The binder covered a patch of strands and loops on a WG repeat-containing protein from a candidate division WOR-3 bacterium. A phenylalanine and a tryptophan gave this surface an aromatic center, with polar loop residues around it. The target sequence may represent a single domain of the protein.

Target sequence: MKERVIYGKYGPEYIVRYDNKSAVVYHIKDGYIGAVNATGAVVDKHGNFLGWNDIWEGVSQIIANHAAKKSSSW

Starting design, a minibinder of 93 residues: SERVLRLIKEIMDETSDKIIKYTLAFFYEAIDNGGIVTKRLAKSMKEWIAKQGYSPRLVSAMAKILDMLANGDDDEDEILKLLSDIQEEVRLQ

Every structure here was computed, and each outcome describes a predicted shift in binding that nobody measured.

Helices 2 and 3 of the binder formed the starting interface. From helix 2, Tyr22 and Phe26 met the target's Trp52, and Glu29 met its Thr39. From helix 3, Arg40, Leu41, Ser44, Met45 and Trp48 lay along the target between His46 and Trp52. Each variant was made by editing the binder, and was compared with the parent sequence, the best design up to that point.

## Variant 1: position 41

Glutamate in place of Leu41 underperformed in silico. The leucine, on helix 3, had rested against the target's Phe49, and the variant could not be placed reliably on the target. A negative charge beside an aromatic face was probably a poor exchange, since a carboxylate is costly to withdraw from water. The parent sequence was retained.

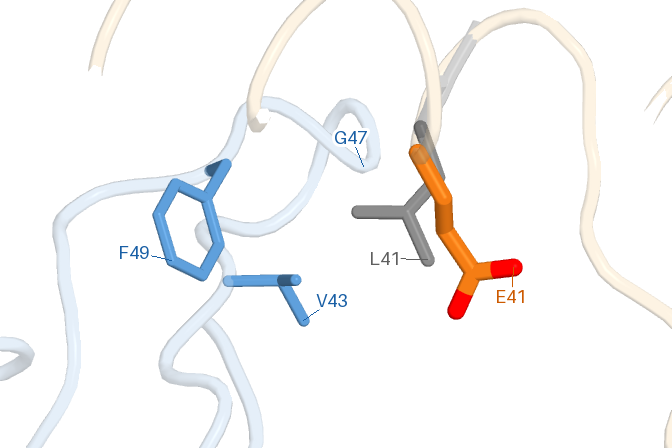
Glutamate in place of Leu41, overlaid on the parent's pose near target Val43, Gly47 and Phe49, with the old side chain gray, the new one orange and target residues blue. Throughout, dashed lines are the polar contacts of just the one model drawn; the text follows the consensus of the predictions, so the two can differ.

## Variant 2: position 22

Arginine in place of Tyr22 brought a large predicted gain. The tyrosine, on helix 2, had leaned on the target's Trp52 and hydrogen-bonded to its Asp54. Arginine kept the tryptophan contact, formed a salt bridge with Asp54, and donated hydrogen bonds to the target backbone at Thr39 and Asn53. Nearby, the binder's Arg40 gained contact with the target's Asn48.

Arginine probably suited this site because its long stem can lie along a ring while its charged tip reaches several oxygen atoms. This variant became the parent sequence.

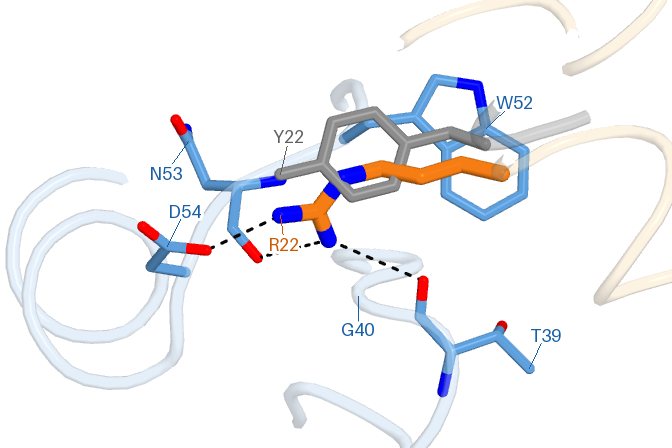
Arginine in place of Tyr22, with target Thr39, Trp52, Asn53 and Asp54.

## Variant 3: position 92

Alanine in place of Leu92 left predicted binding essentially unchanged. Neither side chain made lasting contact with the target from this position on helix 5, so shortening it presumably cost the interface nothing. The edit was not carried forward.

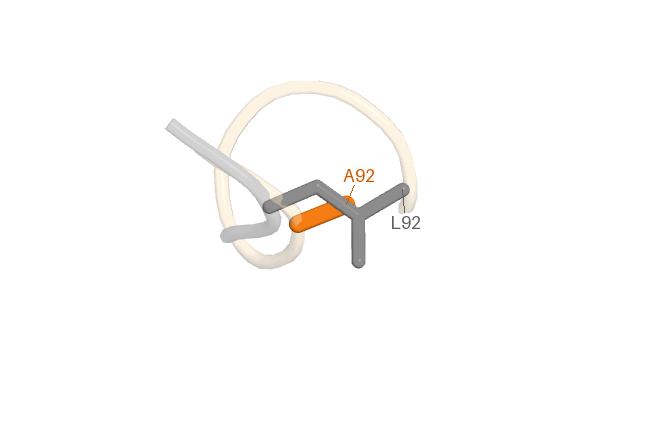
Alanine in place of Leu92, with no target residue close enough to be drawn.

## Variant 4: positions 41 and 44

Valine in place of Leu41, together with glutamine in place of Ser44, was strongly disfavored by the calculation and was discarded. Both old residues had touched the target's Phe49, and the serine had also hydrogen-bonded to its backbone and nestled against the neighboring Asn48. No dependable binding pose emerged. Glutamine may have been too long for so close an approach, although valine's share of the loss could not be separated.

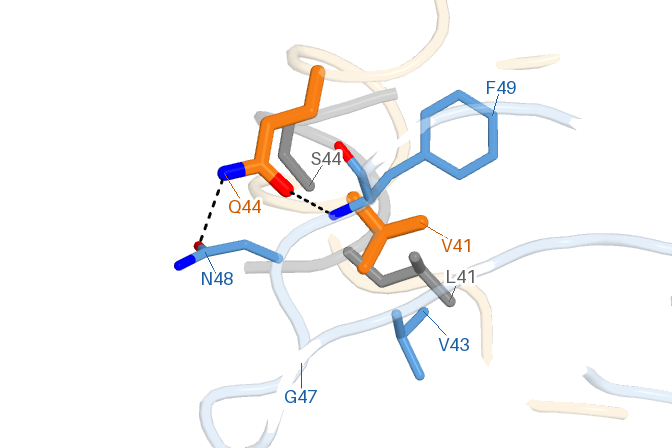
Valine in place of Leu41 and glutamine in place of Ser44, with target Gly47, Asn48 and Phe49.

## Variant 5: positions 22, 26 and 40

Phenylalanine in place of Arg22, histidine in place of Phe26 and serine in place of Arg40 were together predicted to impair binding severely. Phenylalanine could supply neither the salt bridge nor the backbone hydrogen bonds of Arg22. Histidine offered the target's Trp52 a smaller, more polar ring, and serine lacked the reach with which Arg40 had engaged the target's His46 loop. With the pose uncertain, no single edit could be blamed. All were dropped.

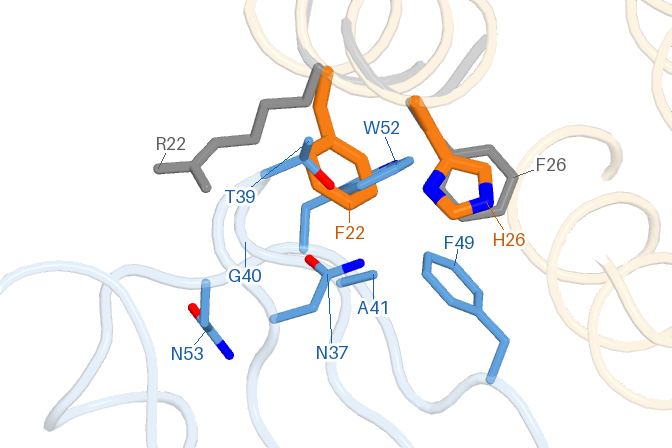
Phenylalanine in place of Arg22 and histidine in place of Phe26, overlaid on the parent's pose near target Thr39, Trp52 and Asn53.

## Variant 6: positions 19, 23 and 29

A large predicted loss followed from tyrosine in place of Ile19, isoleucine in place of Thr23 and histidine in place of Glu29. Yet the contacts of these helix 2 positions survived. Tyrosine still met the target's Trp52, isoleucine engaged that ring more fully than threonine had, and histidine still touched the target's Thr39. The contacts did not explain the loss, and the parent sequence stood.

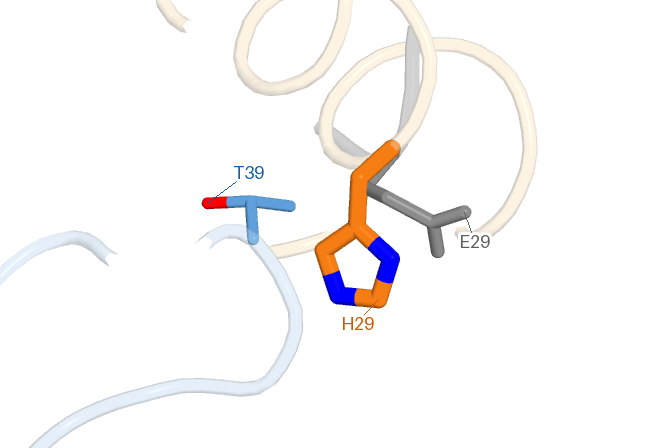
Histidine in place of Glu29, beside target Thr39.

## Variant 7: positions 41 and 48

Methionine in place of Leu41, paired with leucine in place of Trp48, underperformed by a wide margin in silico and was not kept. The binder's tryptophan had spread across the target's Phe49, Gly51 and Trp52. Glycine has no side chain, so it leaves room for a flat ring to approach the strand. Leucine probably could not cover the same area, but the placement was unreliable, and methionine may also have contributed.

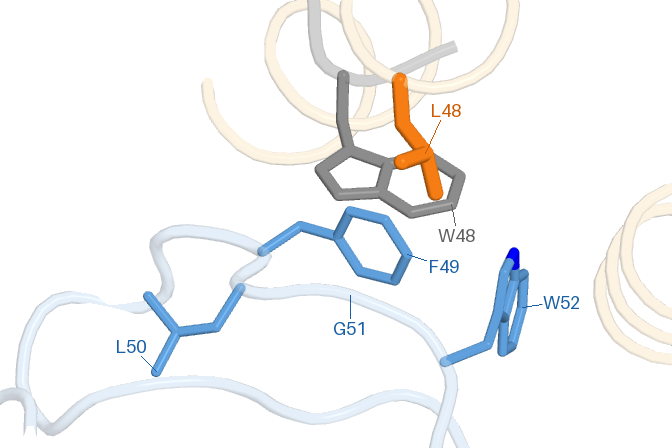
Leucine in place of Trp48, with target Phe49, Gly51 and Trp52.

## Variant 8: positions 22 and 45

Leucine in place of Arg22 and arginine in place of Met45 were predicted to destabilize the complex greatly. Leucine had no polar tip for the target's Asp54 or backbone. Meanwhile, a charge arrived where methionine, on helix 3, had made nonpolar contact with the target's Phe49 and Trp52. Either change could have explained the lack of a convincing pose, and neither was retained.

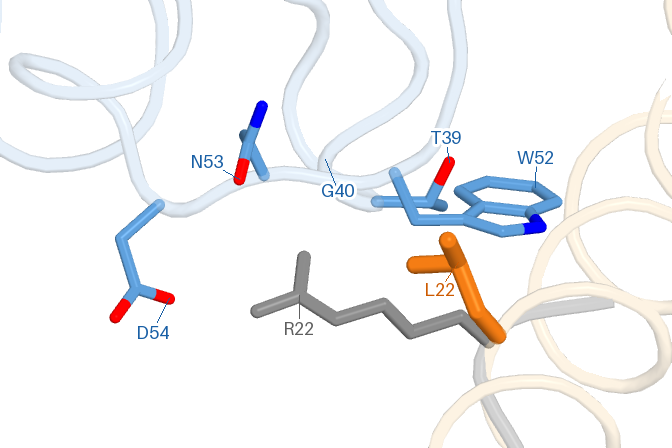
Leucine in place of Arg22, overlaid on the parent's pose near target Thr39, Trp52 and Asp54.

## Variant 9: positions 45 and 48

The calculation heavily disfavored tryptophan in place of Met45 combined with valine in place of Trp48. Both original side chains had lain against the target's Phe49 and Trp52, and the variant's position on the target was uncertain. Moving the large ring one helical turn probably crowded one spot while leaving the other underfilled. The parent sequence stayed.

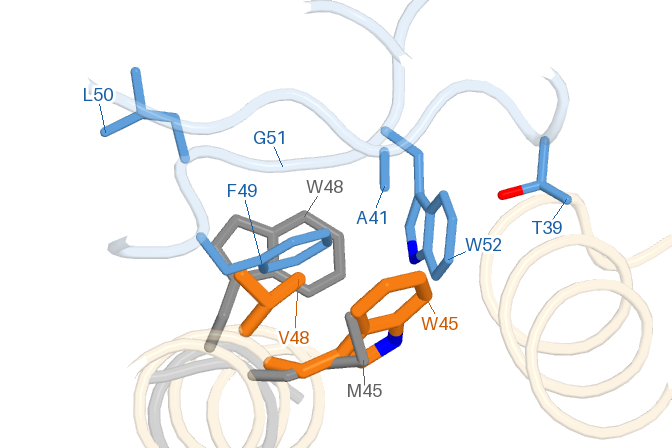
Tryptophan in place of Met45 and valine in place of Trp48, overlaid on the parent's pose near target Phe49, Gly51 and Trp52.

## Variant 10: positions 25, 41 and 45

Histidine in place of Ala25, histidine in place of Leu41 and phenylalanine in place of Met45 produced a steep predicted loss. The alanine, on helix 2, had sat against the target's Thr39, while the leucine and methionine had shared its Phe49. Each edit put a rigid ring where a small or flexible side chain had fitted, so crowding was a plausible cause. The modelled pose was too doubtful to confirm this, and the edits were set aside.

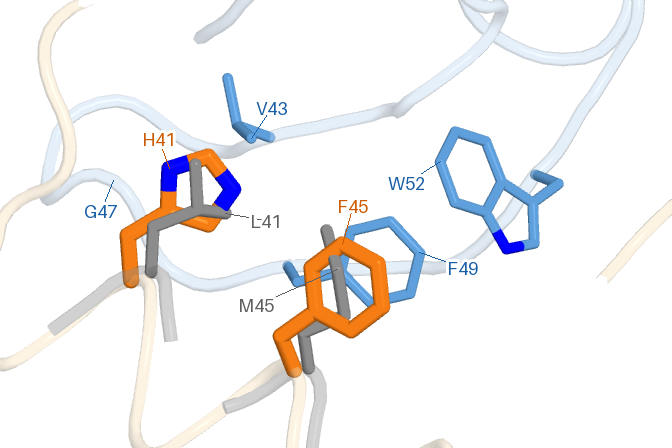
Histidine in place of Leu41 and phenylalanine in place of Met45, with target Val43, Phe49 and Trp52.

## Variant 11: positions 22 and 48

With methionine in place of Arg22 and asparagine in place of Trp48, predicted binding was badly impaired. Methionine resembled arginine's stem but had no charge to pair with the target's Asp54. Asparagine offered a small polar group where a broad ring had covered the target's Phe49, Gly51 and Trp52. Both helices had probably lost an anchor, as no trustworthy pose was found. Neither edit was kept.

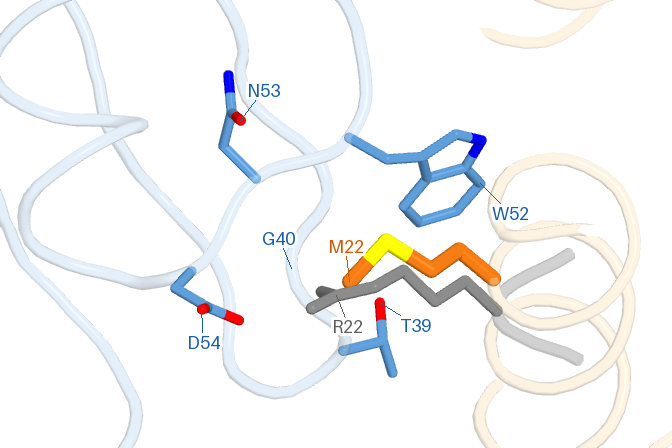
Methionine in place of Arg22, with target Thr39, Trp52 and Asp54.

## Variant 12: position 45

Phenylalanine in place of Met45, on its own, was strongly disfavored by the calculation and was rejected. This single edit sufficed to leave the pose uncertain. Because both residues are hydrophobic, shape was the likelier problem: methionine can bend to fit against the target's Phe49 and Trp52, whereas a ring cannot. A need for a flexible, uncharged side chain would also fit the variants carrying tryptophan or arginine here.

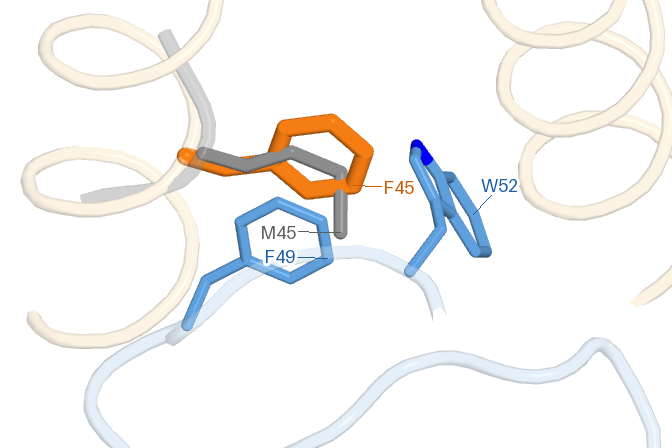
Phenylalanine in place of Met45, with target Phe49 and Trp52.

## Variant 13: position 44

Leucine in place of Ser44 was predicted to destabilize the complex substantially, so the serine stayed. Leucine could not reproduce its side-chain hydrogen bond to the backbone of the target's Phe49, and it added bulk beside the target's Asn48. The variant had no well-defined pose. Together with the earlier glutamine variant, this suggested that the position needed to be small as well as polar.

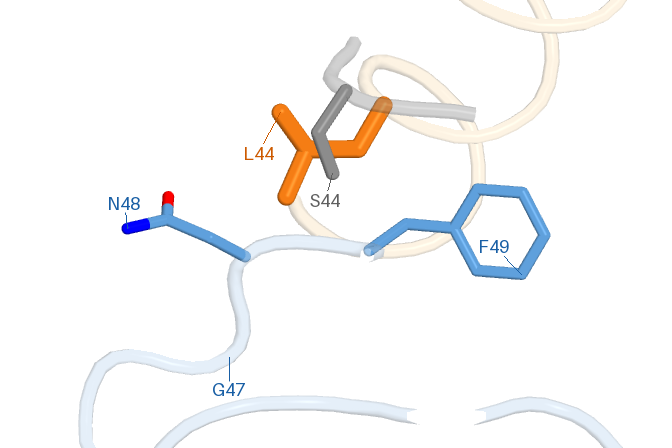
Leucine in place of Ser44, with target Gly47, Asn48 and Phe49.

## Variant 14: positions 22 and 41

Alanine in place of Arg22, along with isoleucine in place of Leu41, underperformed severely in silico. Alanine removed both the stem that had lain on the target's Trp52 and the tip that had paired with its Asp54. Isoleucine was the milder change chemically, though its branching might have altered the fit against the target's Phe49. No reliable pose was obtained, the two effects remained entangled, and the parent sequence held.

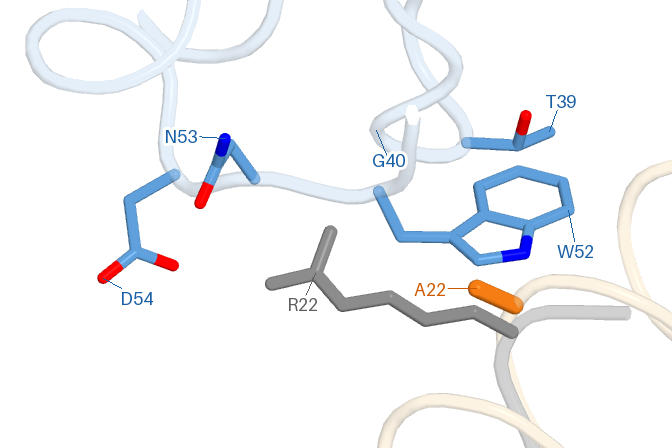
Alanine in place of Arg22, with target Thr39, Trp52 and Asp54.

## Variant 15: positions 40 and 48

Serine in place of Arg40 and tyrosine in place of Trp48 gave a large predicted loss and were abandoned. The arginine had hydrogen-bonded to the backbone of the target's His46 and lain along its Gly47 and Asn48, a span beyond serine's reach. Tyrosine kept a ring for the target's Phe49, Gly51 and Trp52, but a narrower one. The pose was doubtful, and the pairing left open whether tyrosine alone would have been tolerated.

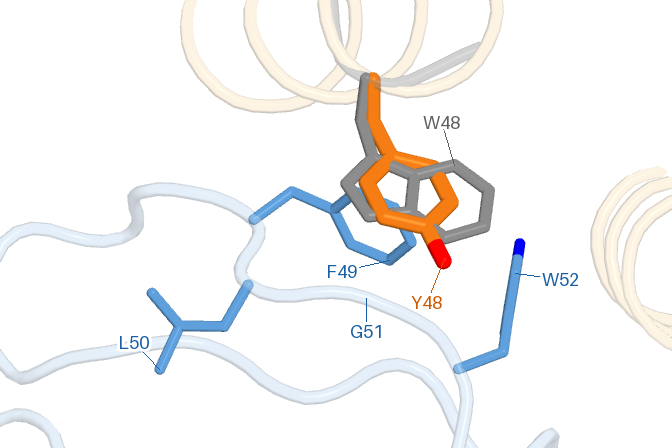
Tyrosine in place of Trp48, with target Phe49, Gly51 and Trp52.

## Variant 16: position 19

Arginine in place of Ile19 was predicted to impair binding sharply. Isoleucine had rested on the target's Trp52, whereas arginine only grazed it and gained no polar partner on the target. A compact hydrophobic residue appeared to suit this spot, which would also fit the variant carrying tyrosine here. Arginine on a helical turn next to Arg22 may additionally have caused repulsion within the binder. Ile19 was retained.

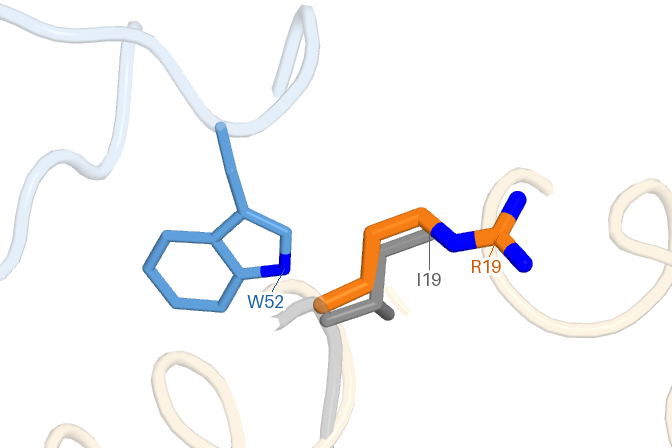
Arginine in place of Ile19, beside target Trp52.

## Variant 17: positions 26 and 41

Tyrosine in place of Phe26, together with threonine in place of Leu41, outperformed the parent sequence in silico. Tyrosine preserved the contact with the target's Trp52 and extended to the target's Ala41. Threonine gave up leucine's contact with the target's Phe49 and instead hydrogen-bonded to the backbone of its Gly47.

A short side chain with a hydroxyl could apparently reach the loop backbone in a way the other replacements at binder position 41 could not. Either edit, or both, might have produced the predicted gain, and both entered the parent sequence.

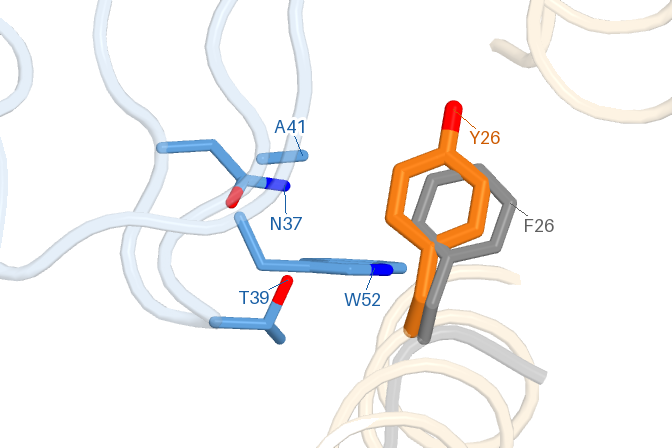
Tyrosine in place of Phe26, with target Thr39, Ala41 and Trp52.

## Variant 18: positions 11, 23 and 29

Valine in place of Ile11, glutamine in place of Thr23 and aspartate in place of Glu29 were together predicted to improve binding. Position 11, on helix 1, had no persistent target contact before or after. Glutamine lay against the target's Trp52, which threonine had only brushed, and aspartate maintained the contact with the target's Thr39. The binder's Arg40 also gained a hydrogen bond to the target's Asn48.

Fuller coverage of the tryptophan may have helped, but isoleucine at position 23 had made that contact too, in a variant predicted to bind far more weakly. No edit could be credited individually, and all three were carried forward.

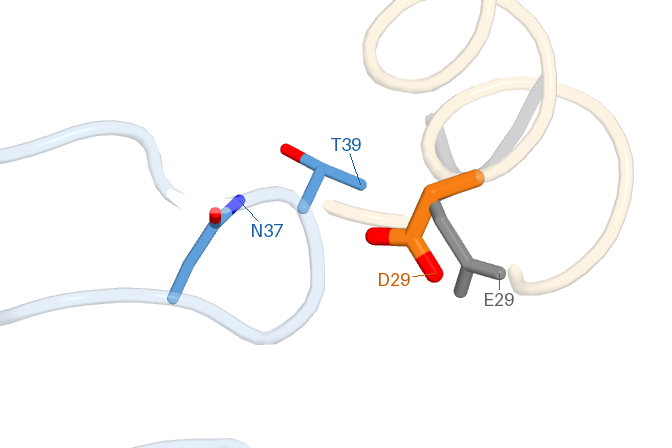
Aspartate in place of Glu29, with target Asn37 and Thr39.

Variant 18 was the best design overall. It carried Val11, Arg22, Gln23, Tyr26, Asp29 and Thr41, had a confidently modelled interface, and was predicted to bind far better than the starting design.

Final design: SERVLRLIKEVMDETSDKIIKRQLAYFYDAIDNGGIVTKRTAKSMKEWIAKQGYSPRLVSAMAKILDMLANGDDDEDEILKLLSDIQEEVRLQ

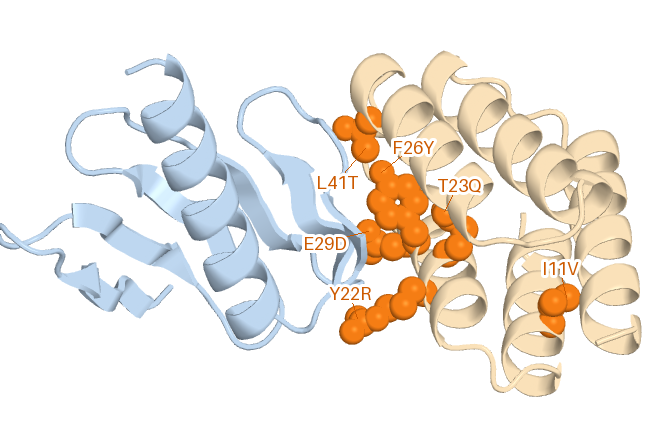
The whole final complex, with the target pale blue, the binder pale orange and the side chains that differ from the start as orange spheres.

The predictions favored a binder that covered the target's Phe49 and Trp52 closely and made polar contacts with the surrounding loops. On helix 2, the clearest preference was arginine at position 22, lying along the target's Trp52 and reaching its Asp54 and Thr39 backbone. Gln23 and an aromatic Tyr26 added coverage of that tryptophan, while a small Ala25 and Asp29 met the target's Thr39.

On helix 3, the favored arrangement used a flexible, nonpolar Met45 and a broad Trp48 against the target's aromatic pair. Small hydroxyl-bearing residues, Thr41 and Ser44, bonded to the target backbone, and a long Arg40 reached the target's Asn48. Support for binder positions 23, 25, 26, 29, 40 and 48, and for threonine at 41, came only from combined edits and modelled contacts.

Single edits argued against glutamate at binder position 41, leucine at 44, phenylalanine at 45 and arginine at 19, and every variant that gave up Arg22 or Trp48 suffered a large predicted loss. For this target, the calculations favored avoiding extra bulk at close contacts and placing charge where a partner could answer it.